Q: The target is a DUF1641 domain-containing protein from Aeromonas: MNSHIKTKLAQVDALASALHHTCFRNVELLDSQLLIDLLNPLADLIDELEEMCTGTELAAMTQRNSRYLAAMLKVIAGNQSMVEPCMMADLLIPILTSLDAVEVQIRQVNVMGSGARQELHS

The starting antibody Fv is: VH: QVQLVQSGAEVKKPGASVKVSCKASGYIFTDGLMNWMRQAPGQGLEWMGWINPDSGNTKYADKFQGRVTFTLDTSISTAYMELSRLRSDDTAVYYCARSWVWNSPFRYWGQGTLVTVSS VL: DVVMTQSPLSLPVTLGQPASISCRSSQSLVRSGGQTFLHWYLQKPGQSPQLLIYKASNQKSGVPDRFSGSGSGTDFTLKISRVEAEDVGVYYCMQTVQLPLTFGQGTKLEIK

Here is the predicted structure of the unmutated complex.
Amino acid sequence: MNSHIKTKLAQVDALASALHHTCFRNVELLDSQLLIDLLNPLADLIDELEEMCTGTELAAMTQRNSRYLAAMLKVIAGNQSMVEPCMMADLLIPILTSLDAVEVQIRQVNVMGSGARQELHS
Amino acid sequence: QVQLVQSGAEVKKPGASVKVSCKASGYIFTDGLMNWMRQAPGQGLEWMGWINPDSGNTKYADKFQGRVTFTLDTSISTAYMELSRLRSDDTAVYYCARSWVWNSPFRYWGQGTLVTVSS
Amino acid sequence: DVVMTQSPLSLPVTLGQPASISCRSSQSLVRSGGQTFLHWYLQKPGQSPQLLIYKASNQKSGVPDRFSGSGSGTDFTLKISRVEAEDVGVYYCMQTVQLPLTFGQGTKLEIK
């Protein structure tokens, strides 16, 4: 179970990071529908991660990713046909930050489940 | 967890209207689209349209334009589908389903509402 | 409208044997950005549909590994490597490349 969650987390992080990098490097306005199409696979991965974590101690943290994505999509839908890349890069920061927090929590759960690991932290 | 709970089965006469409800829980109701489908007995699925709970905007499939109306009560996280001028071939199970945007898959479905139209 | 055509419409299968369901679209289901907007659902007897595969080949969380999707453009396949009793039901493909959203006719999988 944890290995499947770690794999999905890595996929979400890789895609969000790639989108952030691409948006950060682009200086021209981006078509809103193109951005929605690019975010579509990120939405799928965030849903998968949230579903895998349902009923676990990670549930609340992963659900936060869905709320950040929803806010991002609302901003894009509320803008005209074009969006600035730097705005898109900024909107991805809360998602990337939330993914980092999930990874830290996974490491903390693994440490608590292994008494030997707790000695390494003291 | 995400859950969509629909209103109970209905029996209607031709020419009447029916209003089916879909109550959402486990997510923020304004985050995503609410889609409506139907399935006639022994037949396949047919998309009827969607409503965006954030904006109130709707899209209706052409076949249902003018007969179907989607509405909301955001205070109780509930979407409604009203179908008017019912015909016997409107007998079907009606489903609600949530998606992120218009071209996303349907990950969460209501349990379905049987509407029977008979004289 | 994008027409979705499934074959076969009826699929009797022996337990433990593989099964394959075809879905063909009247137009390409690929949008800019390279994603394929084809999804597979299973409707078990007496239940609402449930998502199995999204975007042609991506397995939804919790779906057994014996289910896989493949294809691109206009030709798509859902495969079950070893059919189990719980796999009985009607399988639908759905396109979301353009409105109106449309489903295939369904393929009824039965144990013979």

A: All structures and binding outcomes here are computed predictions, not measurements.

Q: Numbering each chain sequentially, with H: for heavy, L: for light and no prefix for the target, what do H:I28→T and L:Q59→R do?

A: Predicted affinity increases, and both edits are carried forward. In CDR-H1, H:I28 rests against R67, whereas the smaller, more polar threonine makes no steady contact in this model. L:59, in CDR-L2, only grazes E48 with either side chain, and H:Y108 loses its packing against E51. These contacts do not explain the gain, and neither edit can be credited alone.

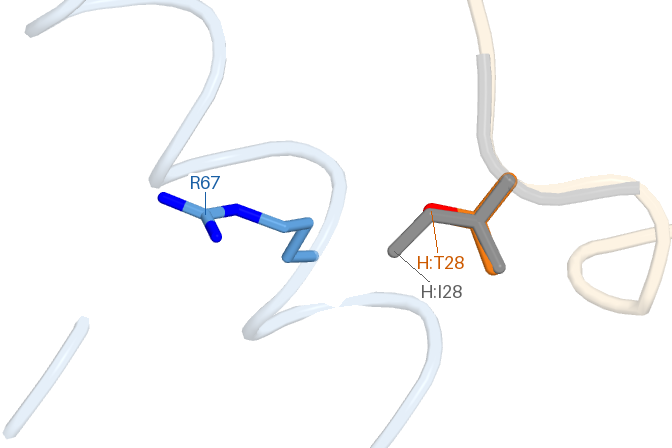
H:I28→T beside R67, with the old side chain gray, the new one orange and the target's residues blue. Only one of the repeated predictions is pictured each time, with dashes for its possible hydrogen bonds; the text counts only contacts that most of the models share.

Q: What about H:S104→K in CDR-H3?

A: Predicted affinity decreases sharply against the best design so far, so serine stays. H:S104 lightly touches N40, while the lysine variant cannot be placed reliably on the target. A long, charged side chain may not fit here, though that is only an inference.

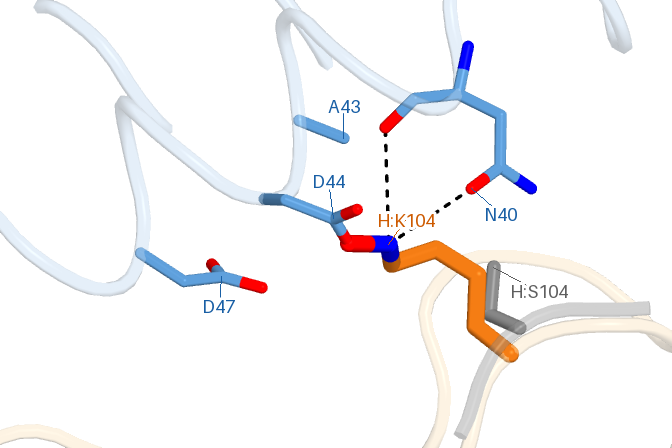
H:S104→K with target residues N40, A43, D44 and D47.

Q: In the same loop, how do H:V101→Y and H:Y108→K fare?

A: They are predicted to destabilize the complex greatly and are dropped. H:V101 sits against the hydrophobic I36 and L73, and H:Y108 hydrogen-bonds to E51. The variant has no trustworthy bound arrangement to compare. Tyrosine might crowd the space that valine fills, but either edit could be responsible.

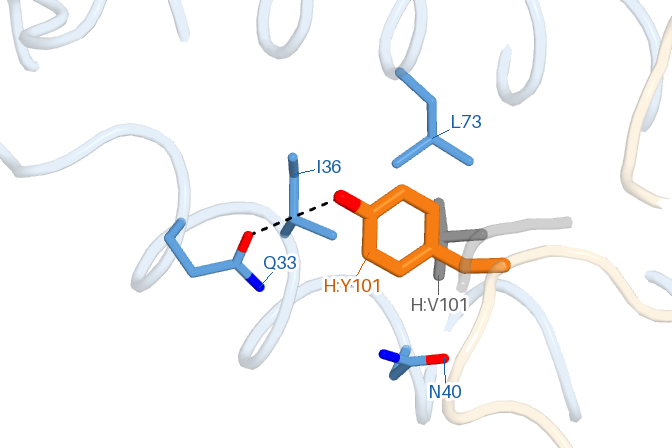
H:V101→Y with target residues Q33, I36, N40 and L73.

Q: And H:G32→F together with H:V101→T?

A: This pair is predicted to stabilize the complex and joins the best design so far. Threonine, close to valine in shape, keeps the contacts with I36 and L73 and adds a hydrogen bond to N40. Neither glycine nor phenylalanine at H:32, in CDR-H1, steadily touches the target, and H:T30 loses its hydrogen bond to K74. This trial alone cannot apportion the gain.

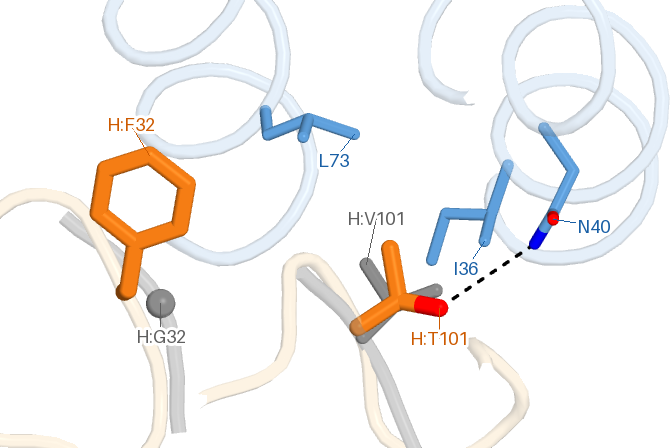
H:V101→T and H:G32→F with target residues I36, N40 and L73.

Q: What happens with H:T101→V, leaving H:F32 in place?

A: Predicted affinity is about the same, and threonine stays. Valine still meets I36 and L73 but lacks the bond to N40. Packing also lapses between H:W102 and Q33 and between L:R31 and D37. Since these losses cost little, the previous gain probably comes from H:F32, perhaps through an effect on loop shape.

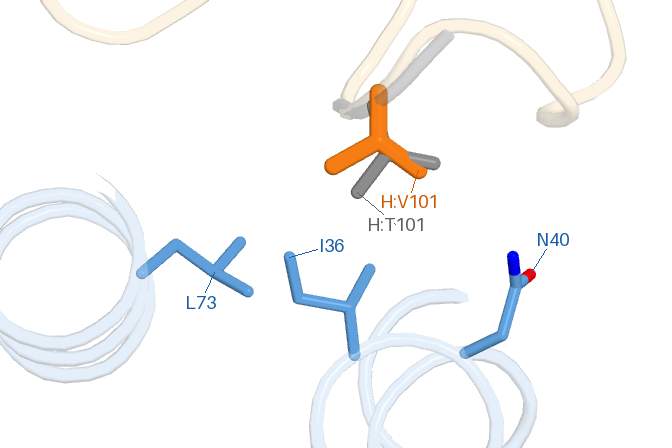
H:T101→V with target residues I36, N40 and L73.

Q: What does L:K60→G do in CDR-L2?

A: Predicted affinity decreases, so lysine is retained. L:K60 forms a salt bridge with E51, whereas glycine merely brushes E48. L:Y54 gains a hydrogen bond to E48, but the backbone of L:S61 loses its own. Removing a positive charge beside this acidic patch is a likely cause, and glycine may also loosen the loop.

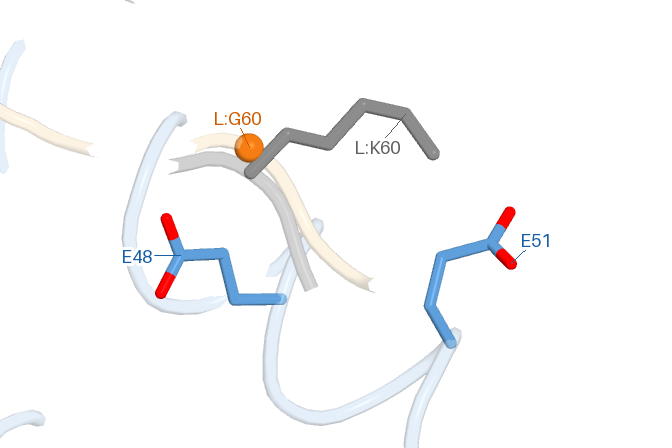
L:K60→G with target residues E48 and E51.

Q: How about H:L33→Y with H:N103→S?

A: The combination is predicted to destabilize the complex and is not kept. H:N103 in CDR-H3 hydrogen-bonds to D37 and N40, which the shorter serine hardly reaches here. H:33, in CDR-H1, has no steady target contact before or after. Packing is also lost between H:T101 and L73, L:R31 and D37, and L:F37 and N40, suggesting a wider shift that either edit could cause.

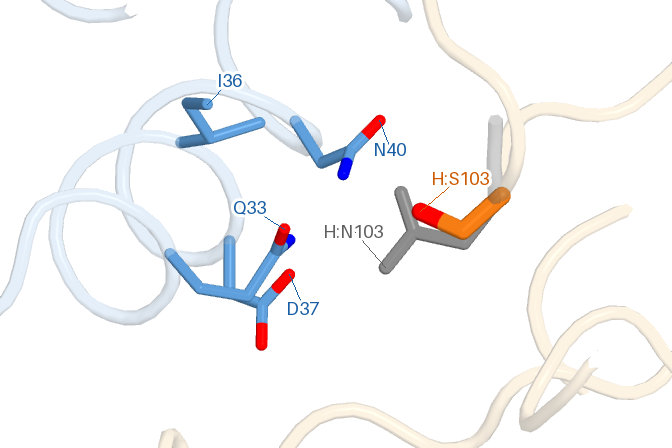
H:N103→S with target residues Q33, I36, D37 and N40.

Q: What comes of H:F32→R?

A: Predicted affinity increases, and arginine is carried forward. Where phenylalanine has no lasting contact, H:R32 forms a salt bridge with D47. H:W100 also gains a hydrogen bond to the backbone of A43. A long, positive side chain seems well suited to reaching this acidic stretch of helix.

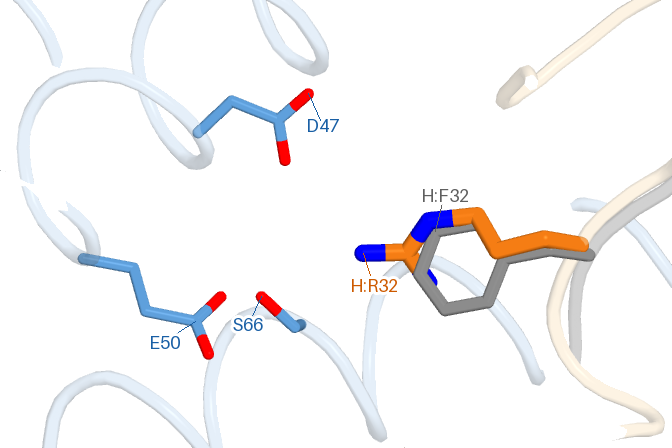
H:F32→R with target residues D47, E50 and S66.

Q: Next door, what is the effect of H:D31→E?

A: It is predicted to destabilize the complex, so aspartate remains. Both residues lie against R67 and A70, but only aspartate forms salt bridges with R67 and K74. H:T28, which touches R67 in the best design so far, loses that contact too. The charge is unchanged, so glutamate's extra methylene probably puts the carboxylate out of position.

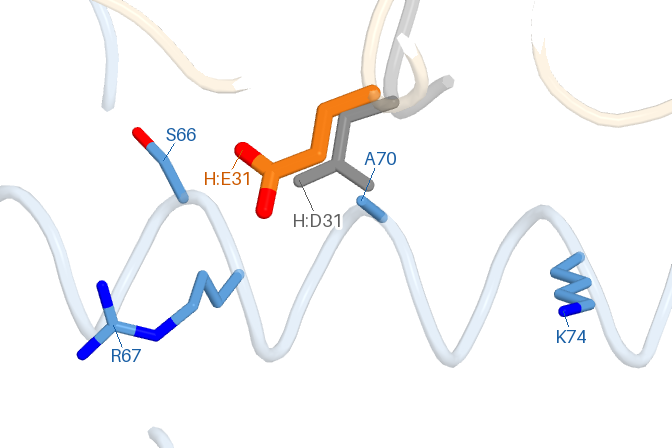
H:D31→E with target residues S66, R67, A70 and K74.

Q: And H:D31→Y combined with H:D54→Q?

A: Predicted affinity decreases, and neither edit is kept. Tyrosine lies against S66, R67 and A70, and glutamine in CDR-H2 still touches K74, but the aspartates' salt bridges disappear, as does the H:T28 contact with R67. A new hydrogen bond from H:R32 to S66 and a salt bridge from H:R98 to D47 apparently do not compensate. This basic patch seems to prefer acidic partners, although the two edits' shares are unknown.

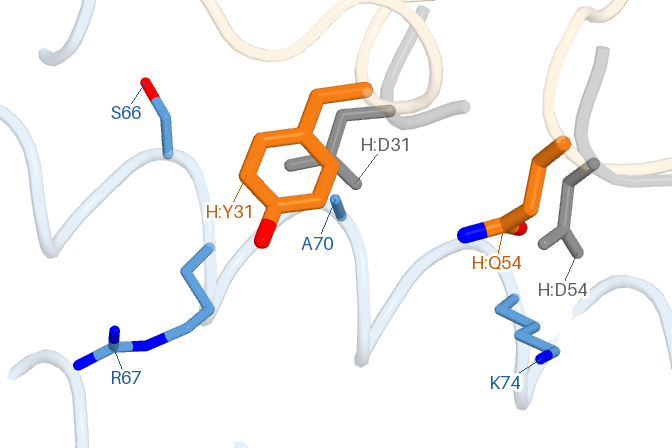
H:D31→Y and H:D54→Q with target residues S66, R67, A70 and K74.

Q: Back in CDR-H3, what does H:R107→H do?

A: Predicted affinity is essentially unchanged, and arginine stays. H:R107 forms salt bridges with D44, D47, E48 and E51, while histidine hydrogen-bonds to D44 and rests against D44 and D47. H:Y108 also loses its bond to E51. New contacts may offset this: H:R98 pairs with D47, H:P105 meets D44, and L:F37 meets D37. A richly connected residue can still be replaceable.

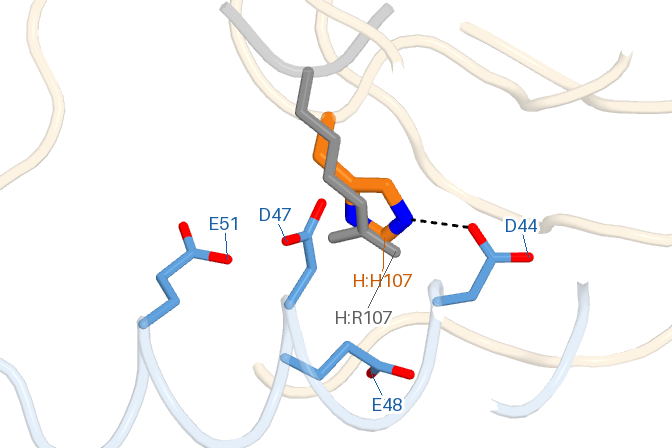
H:R107→H with target residues D44, D47, E48 and E51.

Q: What if H:N103→S comes with H:M34→I?

A: The predicted stability of the complex holds about level, and the edits are not adopted. Serine keeps a hydrogen bond to N40 but not D37, and L:F37 loses its packing against N40. Neither residue at H:34, in CDR-H1, steadily contacts the target. Serine can thus be tolerated, which casts suspicion on H:L33→Y in the earlier pair, though the backgrounds differ.

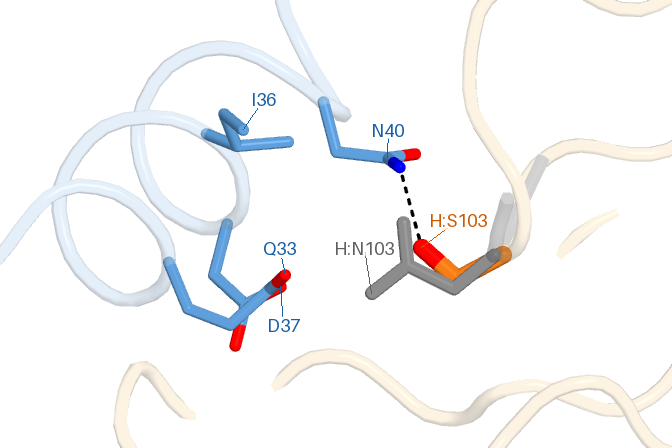
H:N103→S with target residues Q33, I36, D37 and N40.

Q: How does H:W102→T turn out?

A: Predicted affinity hardly moves, and tryptophan remains. H:W102 in CDR-H3 lies against Q33 and hydrogen-bonds to it, whereas threonine has no steady contact. The hydrogen bonds from H:W100 to A43 and from H:N103 to D37 and N40 also vanish. The contacts do not explain why this costs so little.

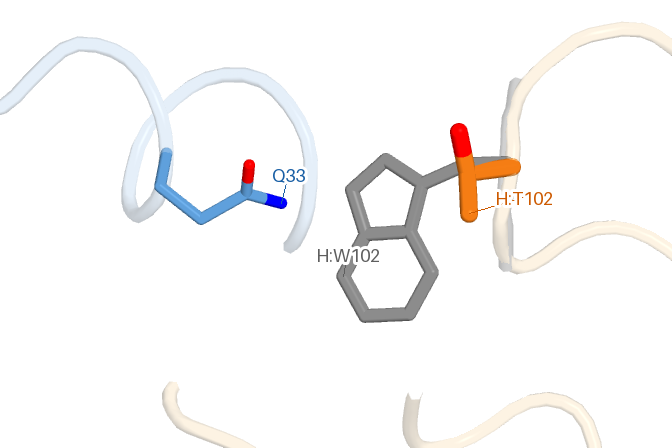
H:W102→T with target residue Q33.

Q: And H:T28→E?

A: It is predicted to leave the complex about as stable, so threonine stays. Both side chains rest against R67, and H:T30 regains its hydrogen bond to K74. Glutamate forms no salt bridge with R67, so placing opposite charges close together does not guarantee that they pair.

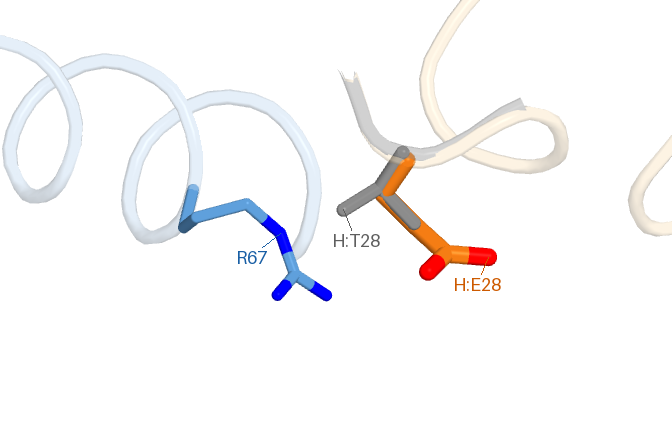
H:T28→E with target residue R67.

Q: Which design is best overall?

A: The one carrying H:I28→T, H:G32→R, H:V101→T and L:Q59→R. Its predicted affinity is far higher than the start's, and its interface is modelled with confidence.

Its sequence is: VH: QVQLVQSGAEVKKPGASVKVSCKASGYTFTDRLMNWMRQAPGQGLEWMGWINPDSGNTKYADKFQGRVTFTLDTSISTAYMELSRLRSDDTAVYYCARSWTWNSPFRYWGQGTLVTVSS VL: DVVMTQSPLSLPVTLGQPASISCRSSQSLVRSGGQTFLHWYLQKPGQSPQLLIYKASNRKSGVPDRFSGSGSGTDFTLKISRVEAEDVGVYYCMQTVQLPLTFGQGTKLEIK

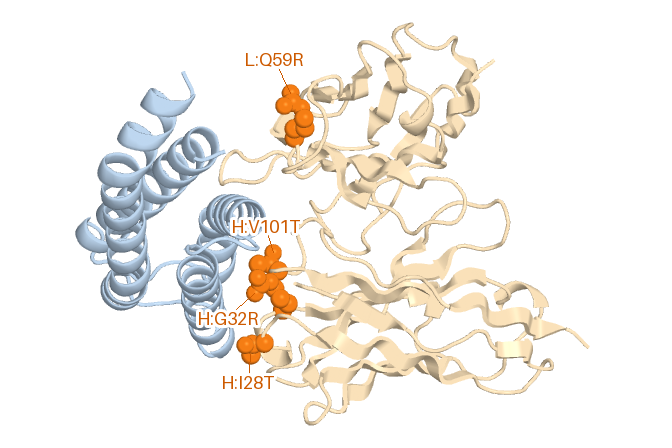
The final complex, with the target pale blue, the binder pale orange and side chains that differ from the start as orange spheres.

Q: What does this target want from a binder?

A: The predictions favor well-placed complementary charges on its helices. The acidic face pairs with H:R32 at D47 and L:K60 at E51, alongside the untested L:R31 at D37 and L:K55 at D44. H:107 accepts arginine or histidine. The basic patch of R67 and K74 favors aspartate at H:31, and possibly at H:54.

Between them, H:W100, never varied, spreads its large ring across A43, D47, S66, L69, A70 and L73. A compact threonine or valine at H:101 suits I36 and L73, and serine is preferred over lysine at H:104. H:28 and H:102 tolerate some change.

The predictions disfavor lengthening H:D31, replacing both aspartates with neutral residues, glycine at L:60, and H:Y33 paired with H:S103. Most strongly, they disfavor lysine at H:104 and the combination of H:Y101 with H:K108.